# Mutational analysis of a minibinder against a TetR/AcrR family regulator

The target is a TetR/AcrR family transcriptional regulator from Atopobiaceae.

Target sequence: MNRTIISAQALRLFQERGYENVTVQDICDACEITKPTFYRYVPSKEELVLEVYDDITIRLSQRLLAVAGSGNYWEQLVTCFDTLYQESSKLGAGLFSQAMIANLQEDRHTFDMRPYLTEVAVDIIRRAQEAGQVRNLAPAERLYEAASHMFSGYELLWCIRRGATSWREDLLASLEAIFEVPEEWRVR

Starting binder sequence: SPENRRIADRLEKQIPDLPEEMQFIARPVARLARRAGPGHSREHLSDLADFIEAEQRKQRARQ

Computed backbone of the complex, before any changes:
Amino acid sequence: MNRTIISAQALRLFQERGYENVTVQDICDACEITKPTFYRYVPSKEELVLEVYDDITIRLSQRLLAVAGSGNYWEQLVTCFDTLYQESSKLGAGLFSQAMIANLQEDRHTFDMRPYLTEVAVDIIRRAQEAGQVRNLAPAERLYEAASHMFSGYELLWCIRRGATSWREDLLASLEAIFEVPEEWRVR
Amino acid sequence: SPENRRIADRLEKQIPDLPEEMQFIARPVARLARRAGPGHSREHLSDLADFIEAEQRKQRARQ
């Protein structure tokens, strides 16, 4: 048992039940540890939440910095959505479905937009518009919102089909359509 | 915490030396570093600061 395993179990429970409905005892039960053992690794439930959400931001930043020198802002936006796609795949359709069902019964804010990703993605869209890589000139915030809701639609259908569908290529094609991306800037 | 401030200060010092097209990507990470918890996230942020330094080195070599 280590901190990474505790973090992974906590993430699963937070997404499934909502942060406020998950106790330290629930996490301990899922990890098959005692509360004293939990506190040896983690100072508080709040610190665990921050660590879990911070990992996505750190990984996204590394991926974006690796491609930033190309001048292709569309590639950067694809990187944002591909990172989210990979996170859903890691969680798996089964656990993702449980989180969706719980939020349909009572909004637990599990699917609220992430402030850090929103800030960077909207800035990428503006830069892509200015560079002619995105021809749809609607407000960048509205385009990001539309793309994010469409992404959630793909996740929903993937869950309904119990993870049996591959949807990455369809997602990219839908994004190209929403943003009206010239063929020379498209990436695969 | 003092370690959070150290890592965040390191990241903030790196950002102005990055090309502008990288600065907007890195800036939110520095804000995150100021509130990061002990342990796992702190290690990952230190690794990211190392990664940024390596990317700066690559950019300079291409110039």
């Amino acid at each position: 048992m280590n901190r990474t395993i505790i973090s992974a179990q906590a993430l699963r429970l937070f997404q499934e039940r909502g942060y406020e409905n998950v106790t330290v005892q629930d996490i301990c039960d899922a990890c098959e540890i005692t509360k004293p053992t939990f506190y040896r690794y983690v100072p508080s439930k709040e610190e665990l939440v921050l660590e879990v959400y911070d990992d996505i931001t750190i990984r996204l930043s590394q991926r974006l910095l690796a491609v930033a020198g190309s001048g292709n802002y569309w590639e950067q936006l694809v990187t944002c959505f591909d990172t989210l796609y990979q996170e859903s795949s890691k969680l798996g359709a089964g656990l993702f479905s449980q989180a969706m069902i719980a939020n349909l019964q009572e909004d637990r804010h599990t699917f609220d937009m992430r402030p850090y990703l929103t800030e960077v993605a909207v800035d990428i869209i503006r830069r892509a518009q200015e560079a002619g890589q995105v021809r749809n000139l609607a407000p960048a915030e509205r385009l990001y919102e539309a793309a994010s809701h469409m992404f959630s639609g793909y996740e929903l259908l993937w869950c309904i089909r119990r993870g049996a569908t591959s949807w990455r290529e369809d997602l990219l094609a839908s994004l190209e359509a929403i943003f009206e991306v010239p063929e020379e800037w498209r990436v695969r | 915490s003092p370690e959070n401030r150290r890592i965040a200060d390191r990241l903030e010092k790196q950002i102005p030396d990055l090309p502008e097209e990288m600065q907007f990507i890195a800036r939110p990470v520095a804000r995150l570093a100021r509130r990061a918890g002990p342990g796992h996230s702190r290690e990952h942020l230190s690794d990211l600061a190392d990664f940024i330094e390596a990317e700066q080195r690559k950019q300079r070599a291409r110039q």

All structures and binding effects described here are computational predictions, not measurements.

## 1. Gln14Leu/Met22Lys/Leu32Tyr

Introducing Gln14Leu/Met22Lys/Leu32Tyr into the binder is predicted to improve binding. Position 14, in helix 1, makes no lasting contact. In helix 2, Lys22 lies against target Leu65 and Ala68 as methionine did, while Tyr32 gives up leucine's packing on target Asp54 and Thr57. These contacts do not explain the gain. The mutant becomes the parent, the design on which further mutations are made.

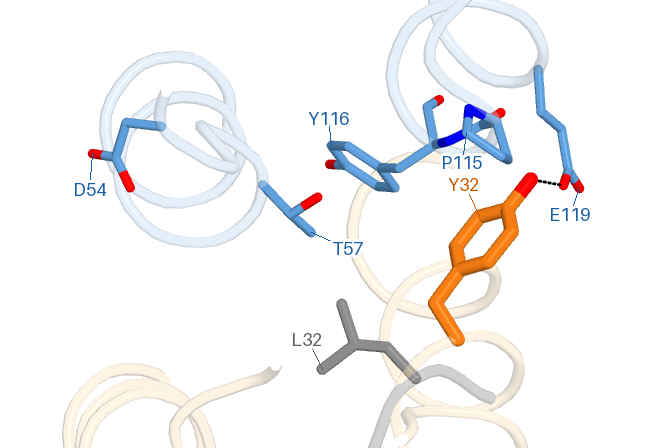
Leu32Tyr near target Asp54, Thr57 and Tyr116, with the old side chain gray, the new one orange and target residues blue. The close-ups each come from a single predicted structure, whose polar contacts are dashed; some don't hold up in repeat predictions, and the text doesn't count them.

## 2. Phe24Tyr/Pro28His/His44Arg/Gln59Ala

Following Phe24Tyr/Pro28His/His44Arg/Gln59Ala, predicted binding is enhanced. Tyr24 keeps the ring's packing against target Tyr73, Asp123, Ile124 and Arg127, adding a hydrogen bond to Gln76. His28 still covers target Tyr116, Glu119 and Val120, and now hydrogen-bonds to Asp123. In helix 3, Arg44 gains a salt bridge to target Asp55, while position 59 stays uninvolved.

Together, the new polar bonds plausibly outweigh the losses, which include binder Glu20's salt bridge to target Arg127. All four mutations are carried forward.

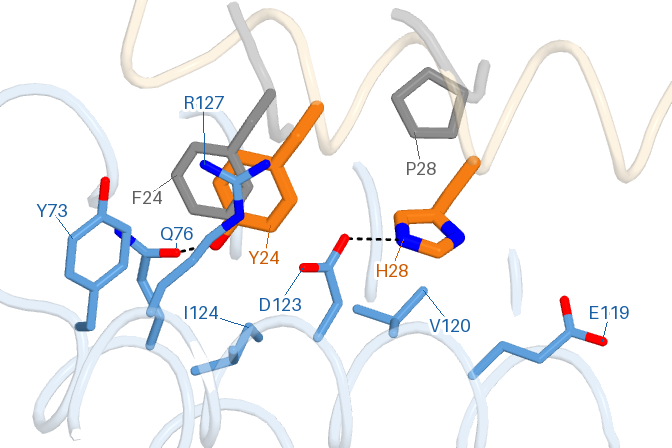
Phe24Tyr and Pro28His with target Tyr73, Gln76, Asp123 and Arg127.

## 3. Ile25Trp/Arg44Lys

The prediction for Ile25Trp/Arg44Lys is that binding falls sharply. No reliable bound structure emerges. In the parent, Ile25 rests against target Leu64 and Leu65, where an indole may be too bulky, although the charge-preserving change at 44 could also contribute. The parent stands.

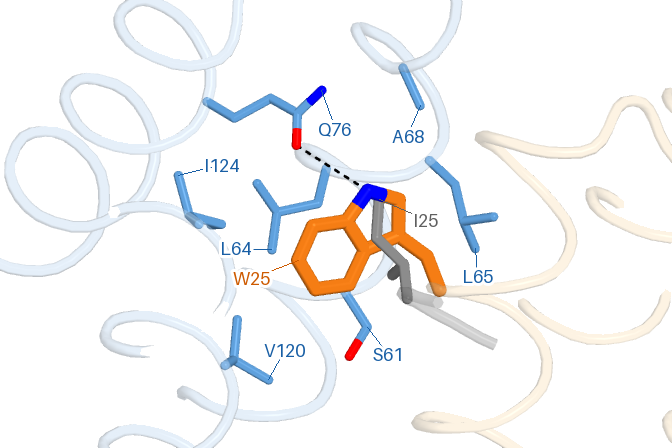
Ile25Trp with target Leu64, Leu65, Val120 and Ile124.

## 4. Ile25Met/Glu55Asp

With Ile25Met/Glu55Asp, modelled target engagement is far below the parent's. Methionine reaches beyond target Leu64 and Leu65 to Val120 and Ile124, but binder Tyr24 loses target Asp123 and Ile124, and binder Lys22 loses target Leu65. Binder position 55 gives up only a glancing contact. Like tryptophan, the longer side chain may crowd a site suited to isoleucine. Neither mutation is kept.

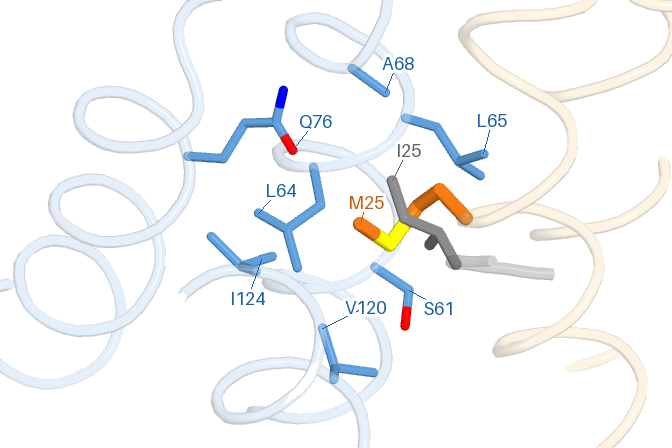
Ile25Met with target Leu64, Leu65, Val120 and Ile124.

## 5. Ala26Val/Arg42Glu

If Ala26Val/Arg42Glu is introduced, binding is expected to improve. Val26 just brushes target Leu65, and position 42 has no stable contact before or after. Binder Glu21 gains packing on target Ala68, while binder Lys22 loses a hydrogen bond to the target's Leu65 backbone. Slightly better seating of helix 2 is one possible explanation. The mutant becomes the parent.

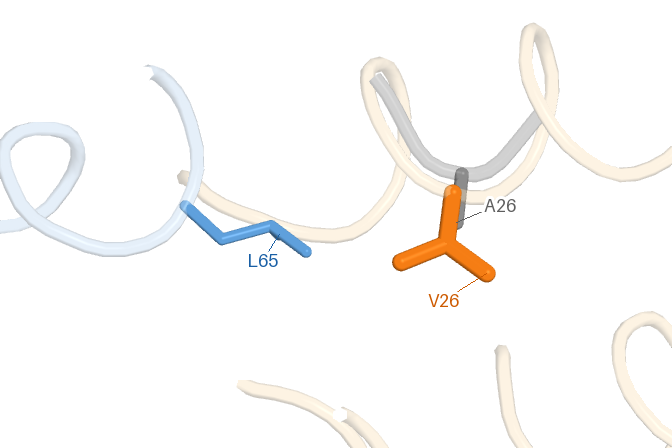
Ala26Val beside target Leu65.

## 6. Glu21Asp/Leu45Phe

After Glu21Asp/Leu45Phe, computed binding is reduced. The shorter Asp21 trades packing on target Ala68 and Gly69 for a hydrogen bond to the Gly69 backbone, perhaps a poor exchange. Phe45 meets target Ile58 just as leucine did, so its extra bulk finds no new partner. The parent is retained.

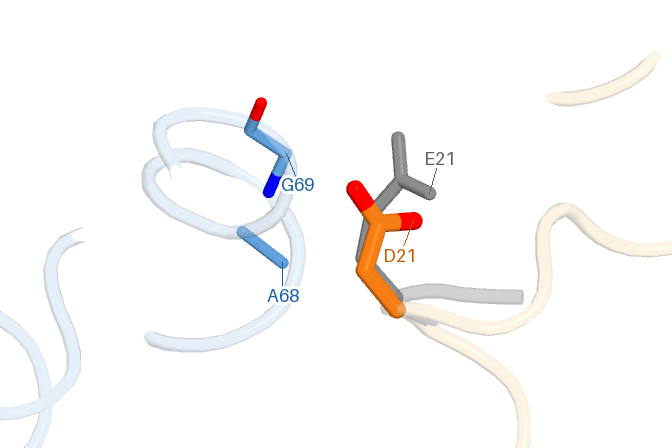
Glu21Asp with target Ala68 and Gly69.

## 7. Tyr24Pro/Arg44His

For Tyr24Pro/Arg44His, predicted binding is far down. The binder shifts position, and Pro24 touches only target Asp123, abandoning Tyr73, Gln76, Ile124 and Arg127. Binder His28 loses its hydrogen bond to target Asp123, and His44 keeps target Ile58 but not the Asp55 salt bridge. Proline has no aromatic ring and can distort a helix, making it the likelier cause. Both mutations are dropped.

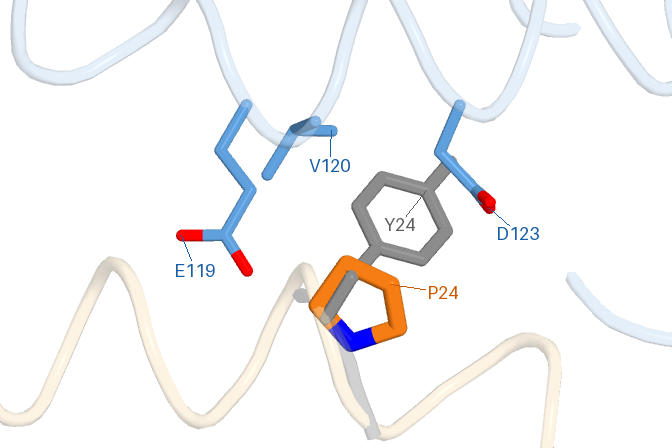
Tyr24Pro near target Glu119, Val120 and Asp123, with the old binder laid onto the new pose.

## 8. Glu21Asp/Tyr24Ile/Glu43Tyr/Ile52Leu

Relative to the parent, Glu21Asp/Tyr24Ile/Glu43Tyr/Ile52Leu greatly reduces modelled engagement. Of tyrosine's target partners, Ile24 retains only Arg127, suggesting that hydrophobicity alone cannot replace the ring and its hydroxyl. Asp21 again bonds to the target's Gly69 backbone, Leu52 preserves the contact with target Leu65, and position 43 remains unengaged. The mutant is set aside.

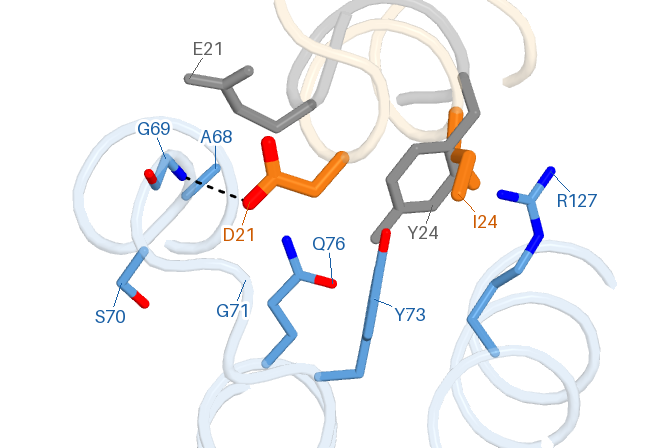
Glu21Asp and Tyr24Ile with target Gly69, Tyr73, Gln76 and Arg127.

## 9. Tyr32Ser/Arg44Asp

Introducing Tyr32Ser/Arg44Asp is predicted to weaken binding. In the parent, Tyr32 now spans target Thr57 and Tyr116, whereas the small serine reaches only Tyr116. Asp44 still touches target Ile58 but cannot form a salt bridge with the equally negative Asp55. Either loss could matter, and the parent stands.

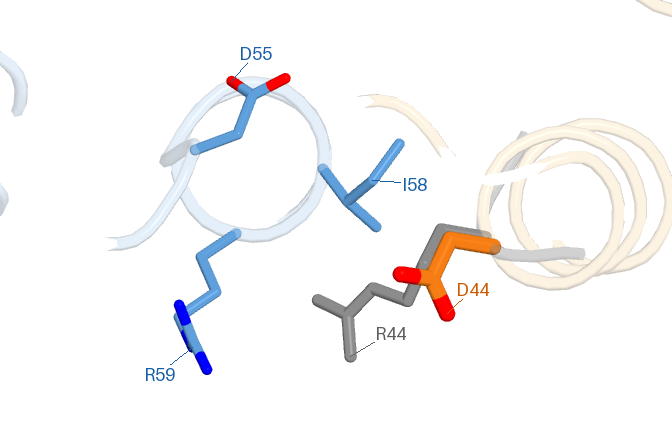
Arg44Asp with target Asp55, Ile58 and Arg59.

## 10. Asn4Phe/Arg62Ala

Following Asn4Phe/Arg62Ala, predicted binding is enhanced. Neither position, in helices 1 and 3 respectively, has a persistent target contact, and binder Arg44 actually loses its salt bridge to target Asp55. The contacts leave the gain unexplained, but suggest that this bridge is dispensable. The mutant becomes the parent.

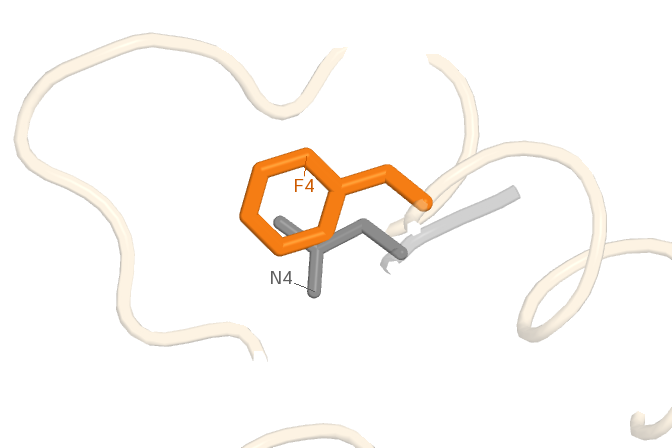
Asn4Phe, with no target residue close enough to be drawn.

## 11. His28Tyr/Tyr32Arg/Arg44Glu/Phe51Lys

The prediction for His28Tyr/Tyr32Arg/Arg44Glu/Phe51Lys is a steep fall in binding. Tyr28 retains target Tyr116 and Val120 but loses Glu119 and Asp123. Arg32 keeps its packing but lacks the hydrogen bond that Tyr32 now makes to target Asp55, and Glu44 brings a like charge near that aspartate. Lys51 only grazes target Gln62, where phenylalanine covered both Gln62 and Leu65. The damage may be cumulative, and nothing is kept.

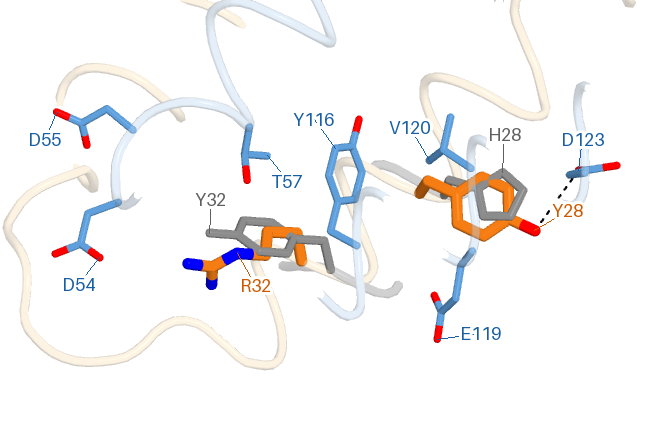
His28Tyr and Tyr32Arg with target Asp55, Thr57, Tyr116 and Asp123.

## 12. Lys13Arg/His40Leu/Phe51Glu

With Lys13Arg/His40Leu/Phe51Glu, modelled engagement is comparable to the parent's. Glu51 exchanges packing on target Gln62 and Leu65 for a hydrogen bond to Gln62. In the binder's loop, Leu40 meets target Thr57 and Ile58, where histidine only skimmed Asp55. Position 13 makes no lasting contact, and binder Arg31 loses its salt bridge to target Glu119. Gains and losses may cancel, and the parent stays.

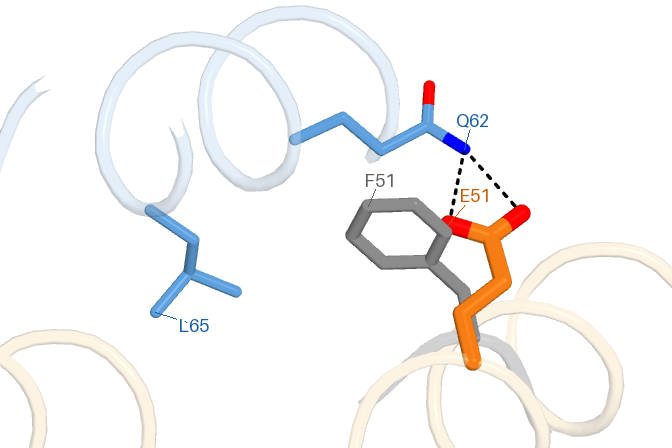
Phe51Glu with target Gln62 and Leu65.

## 13. Val26Ile/Arg35His

If Val26Ile/Arg35His is introduced, binding is expected to weaken. Ile26 packs more fully against target Leu65, but binder Phe51 loses that same leucine. His35, shorter than arginine and mostly neutral, forfeits the salt bridge to target Glu119. Binder Arg44 regains its bridge to target Asp55, apparently without compensating. The mutant is discarded.

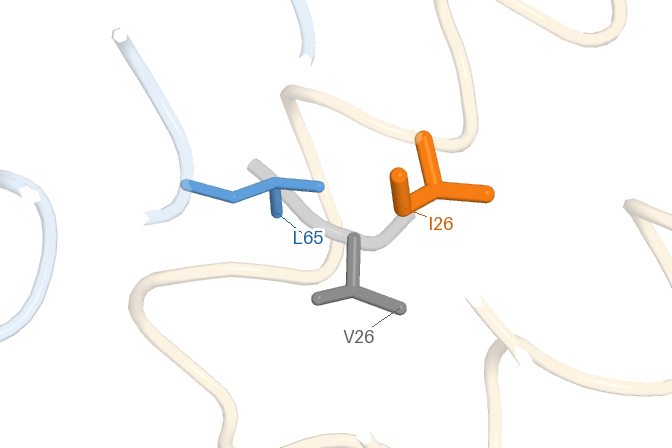
Val26Ile beside target Leu65.

## 14. His40Leu/Phe51Glu

After His40Leu/Phe51Glu, computed binding is essentially unaltered, so Lys13Arg seems to have mattered little in mutant 12. Glu51 again hydrogen-bonds to target Gln62, but Leu40 now finds no stable partner. Position 51 therefore appears able to trade aromatic packing for a polar bond. The parent is retained.

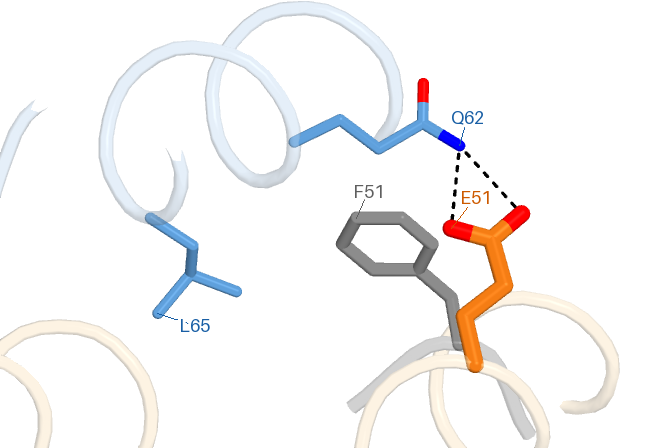
Phe51Glu alongside target Gln62 and Leu65.

## 15. His28Lys/Arg44Trp

For His28Lys/Arg44Trp, predicted binding drops steeply. Lys28 forms salt bridges to target Glu119 and Asp123 but leaves Tyr116. Trp44 moves from target Ile58 to Asp54, Thr57, Arg114 and Tyr116. The binder shifts, and its Tyr24 and Tyr32 lose target Tyr73 and Thr57, respectively. The new contacts seem to come at the expense of the established fit, and neither mutation is kept.

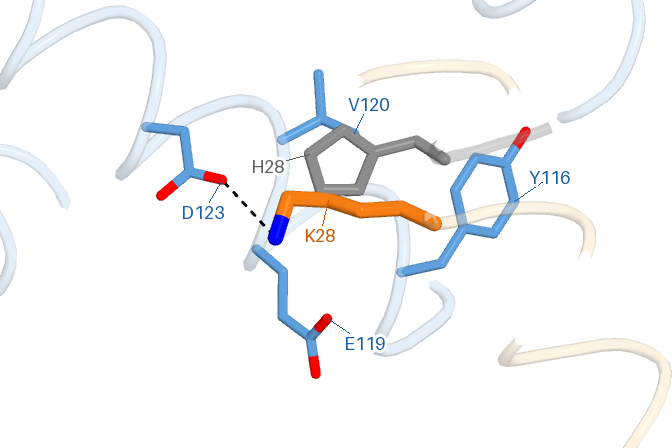
His28Lys with target Tyr116, Glu119, Val120 and Asp123.

## 16. Glu21Asp/Tyr24Gln/Val29Asp/Ile52Tyr

Glu21Asp/Tyr24Gln/Val29Asp/Ile52Tyr leaves modelled engagement far below the parent's, with no dependable bound arrangement. The mutations shorten the side chain beside target Ala68, remove the ring at 24, put a charge where valine met target Tyr116, and enlarge the residue facing target Leu65. Any of these could disrupt packing. The parent stands.

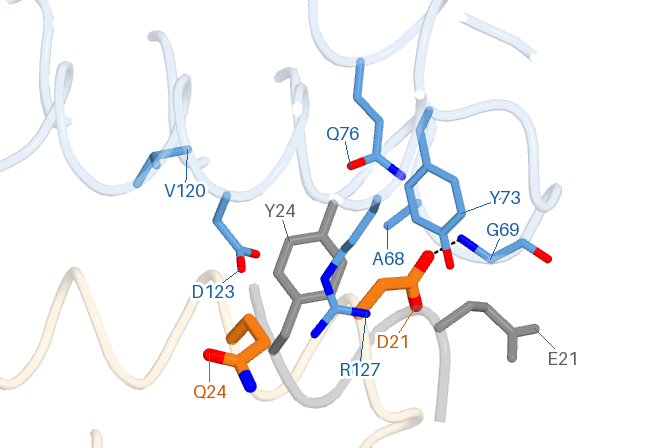
Tyr24Gln and Glu21Asp with target Ala68, Tyr73, Gln76 and Arg127.

## 17. Arg31Asn/Arg44Ile

Introducing Arg31Asn/Arg44Ile is predicted to weaken binding. The short, neutral Asn31 loses the salt bridge to target Glu119, while Ile44 preserves the packing on target Ile58. Binder Tyr24 also loses target Asp123 and Ile124, so helix 2 may be less firmly seated. The mutant is not adopted.

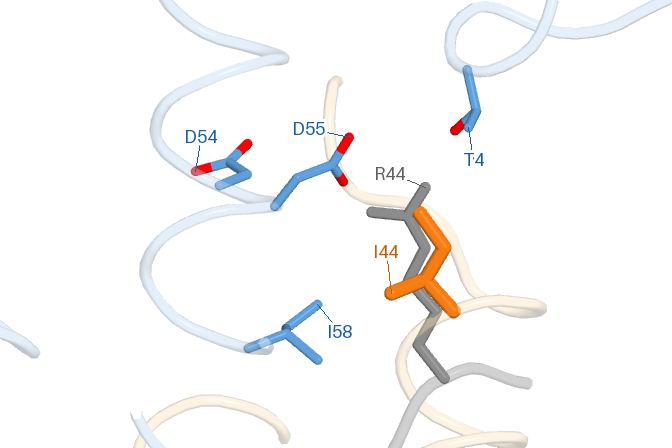
Arg44Ile with target Asp54, Asp55 and Ile58.

## The final design and what the target favors

The best design is mutant 10, which accumulates the mutations of mutants 1, 2, 5 and 10. Its interface is confidently modelled, and its predicted binding is far better than that of the starting binder.

Final binder sequence: SPEFRRIADRLEKLIPDLPEEKQYIVRHVARYARRAGPGHSEERLSDLADFIEAEQRKARAAQ

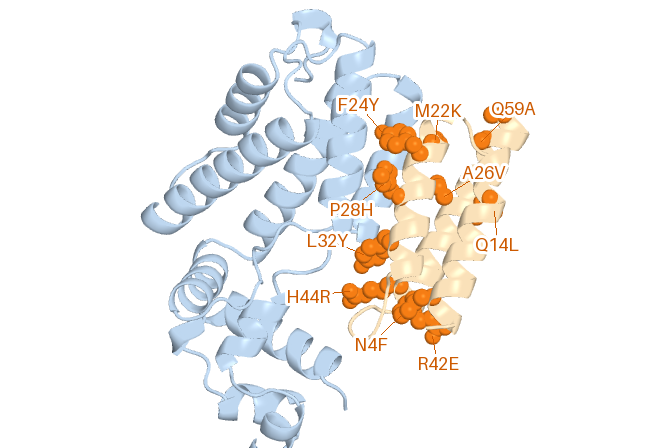
The final complex, with the target pale blue, the binder pale orange and side chains that differ from the start as orange spheres.

Because mutations always came in groups, preferences at single positions are inferences. The predictions favor an interface carried by binder helix 2. Position 24 suits an aromatic ring against target Tyr73, Ile124 and Arg127, with a hydroxyl for Gln76. Position 25 suits a compact, branched hydrophobe against target Leu64 and Leu65, and position 28 a histidine that both packs and hydrogen-bonds to target Asp123. Binder Val29 and Tyr32 cover target Tyr116, binder Arg31 and Arg35 pair with target Glu119, and binder Glu21 reaches target Ala68 and Gly69.

In helix 3, the predictions favor nonpolar packing by binder Leu48 and Ile52 on target Ile58 and Leu65, respectively. Arginine is preferred at 44, although its salt bridge comes and goes, while position 51 accepts phenylalanine or glutamate. They argue against longer or bulkier residues at 25, loss of the ring at 24, tyrosine or lysine at 28, shortening of residues 21, 31 or 35, and acids at 44 beside target Asp55.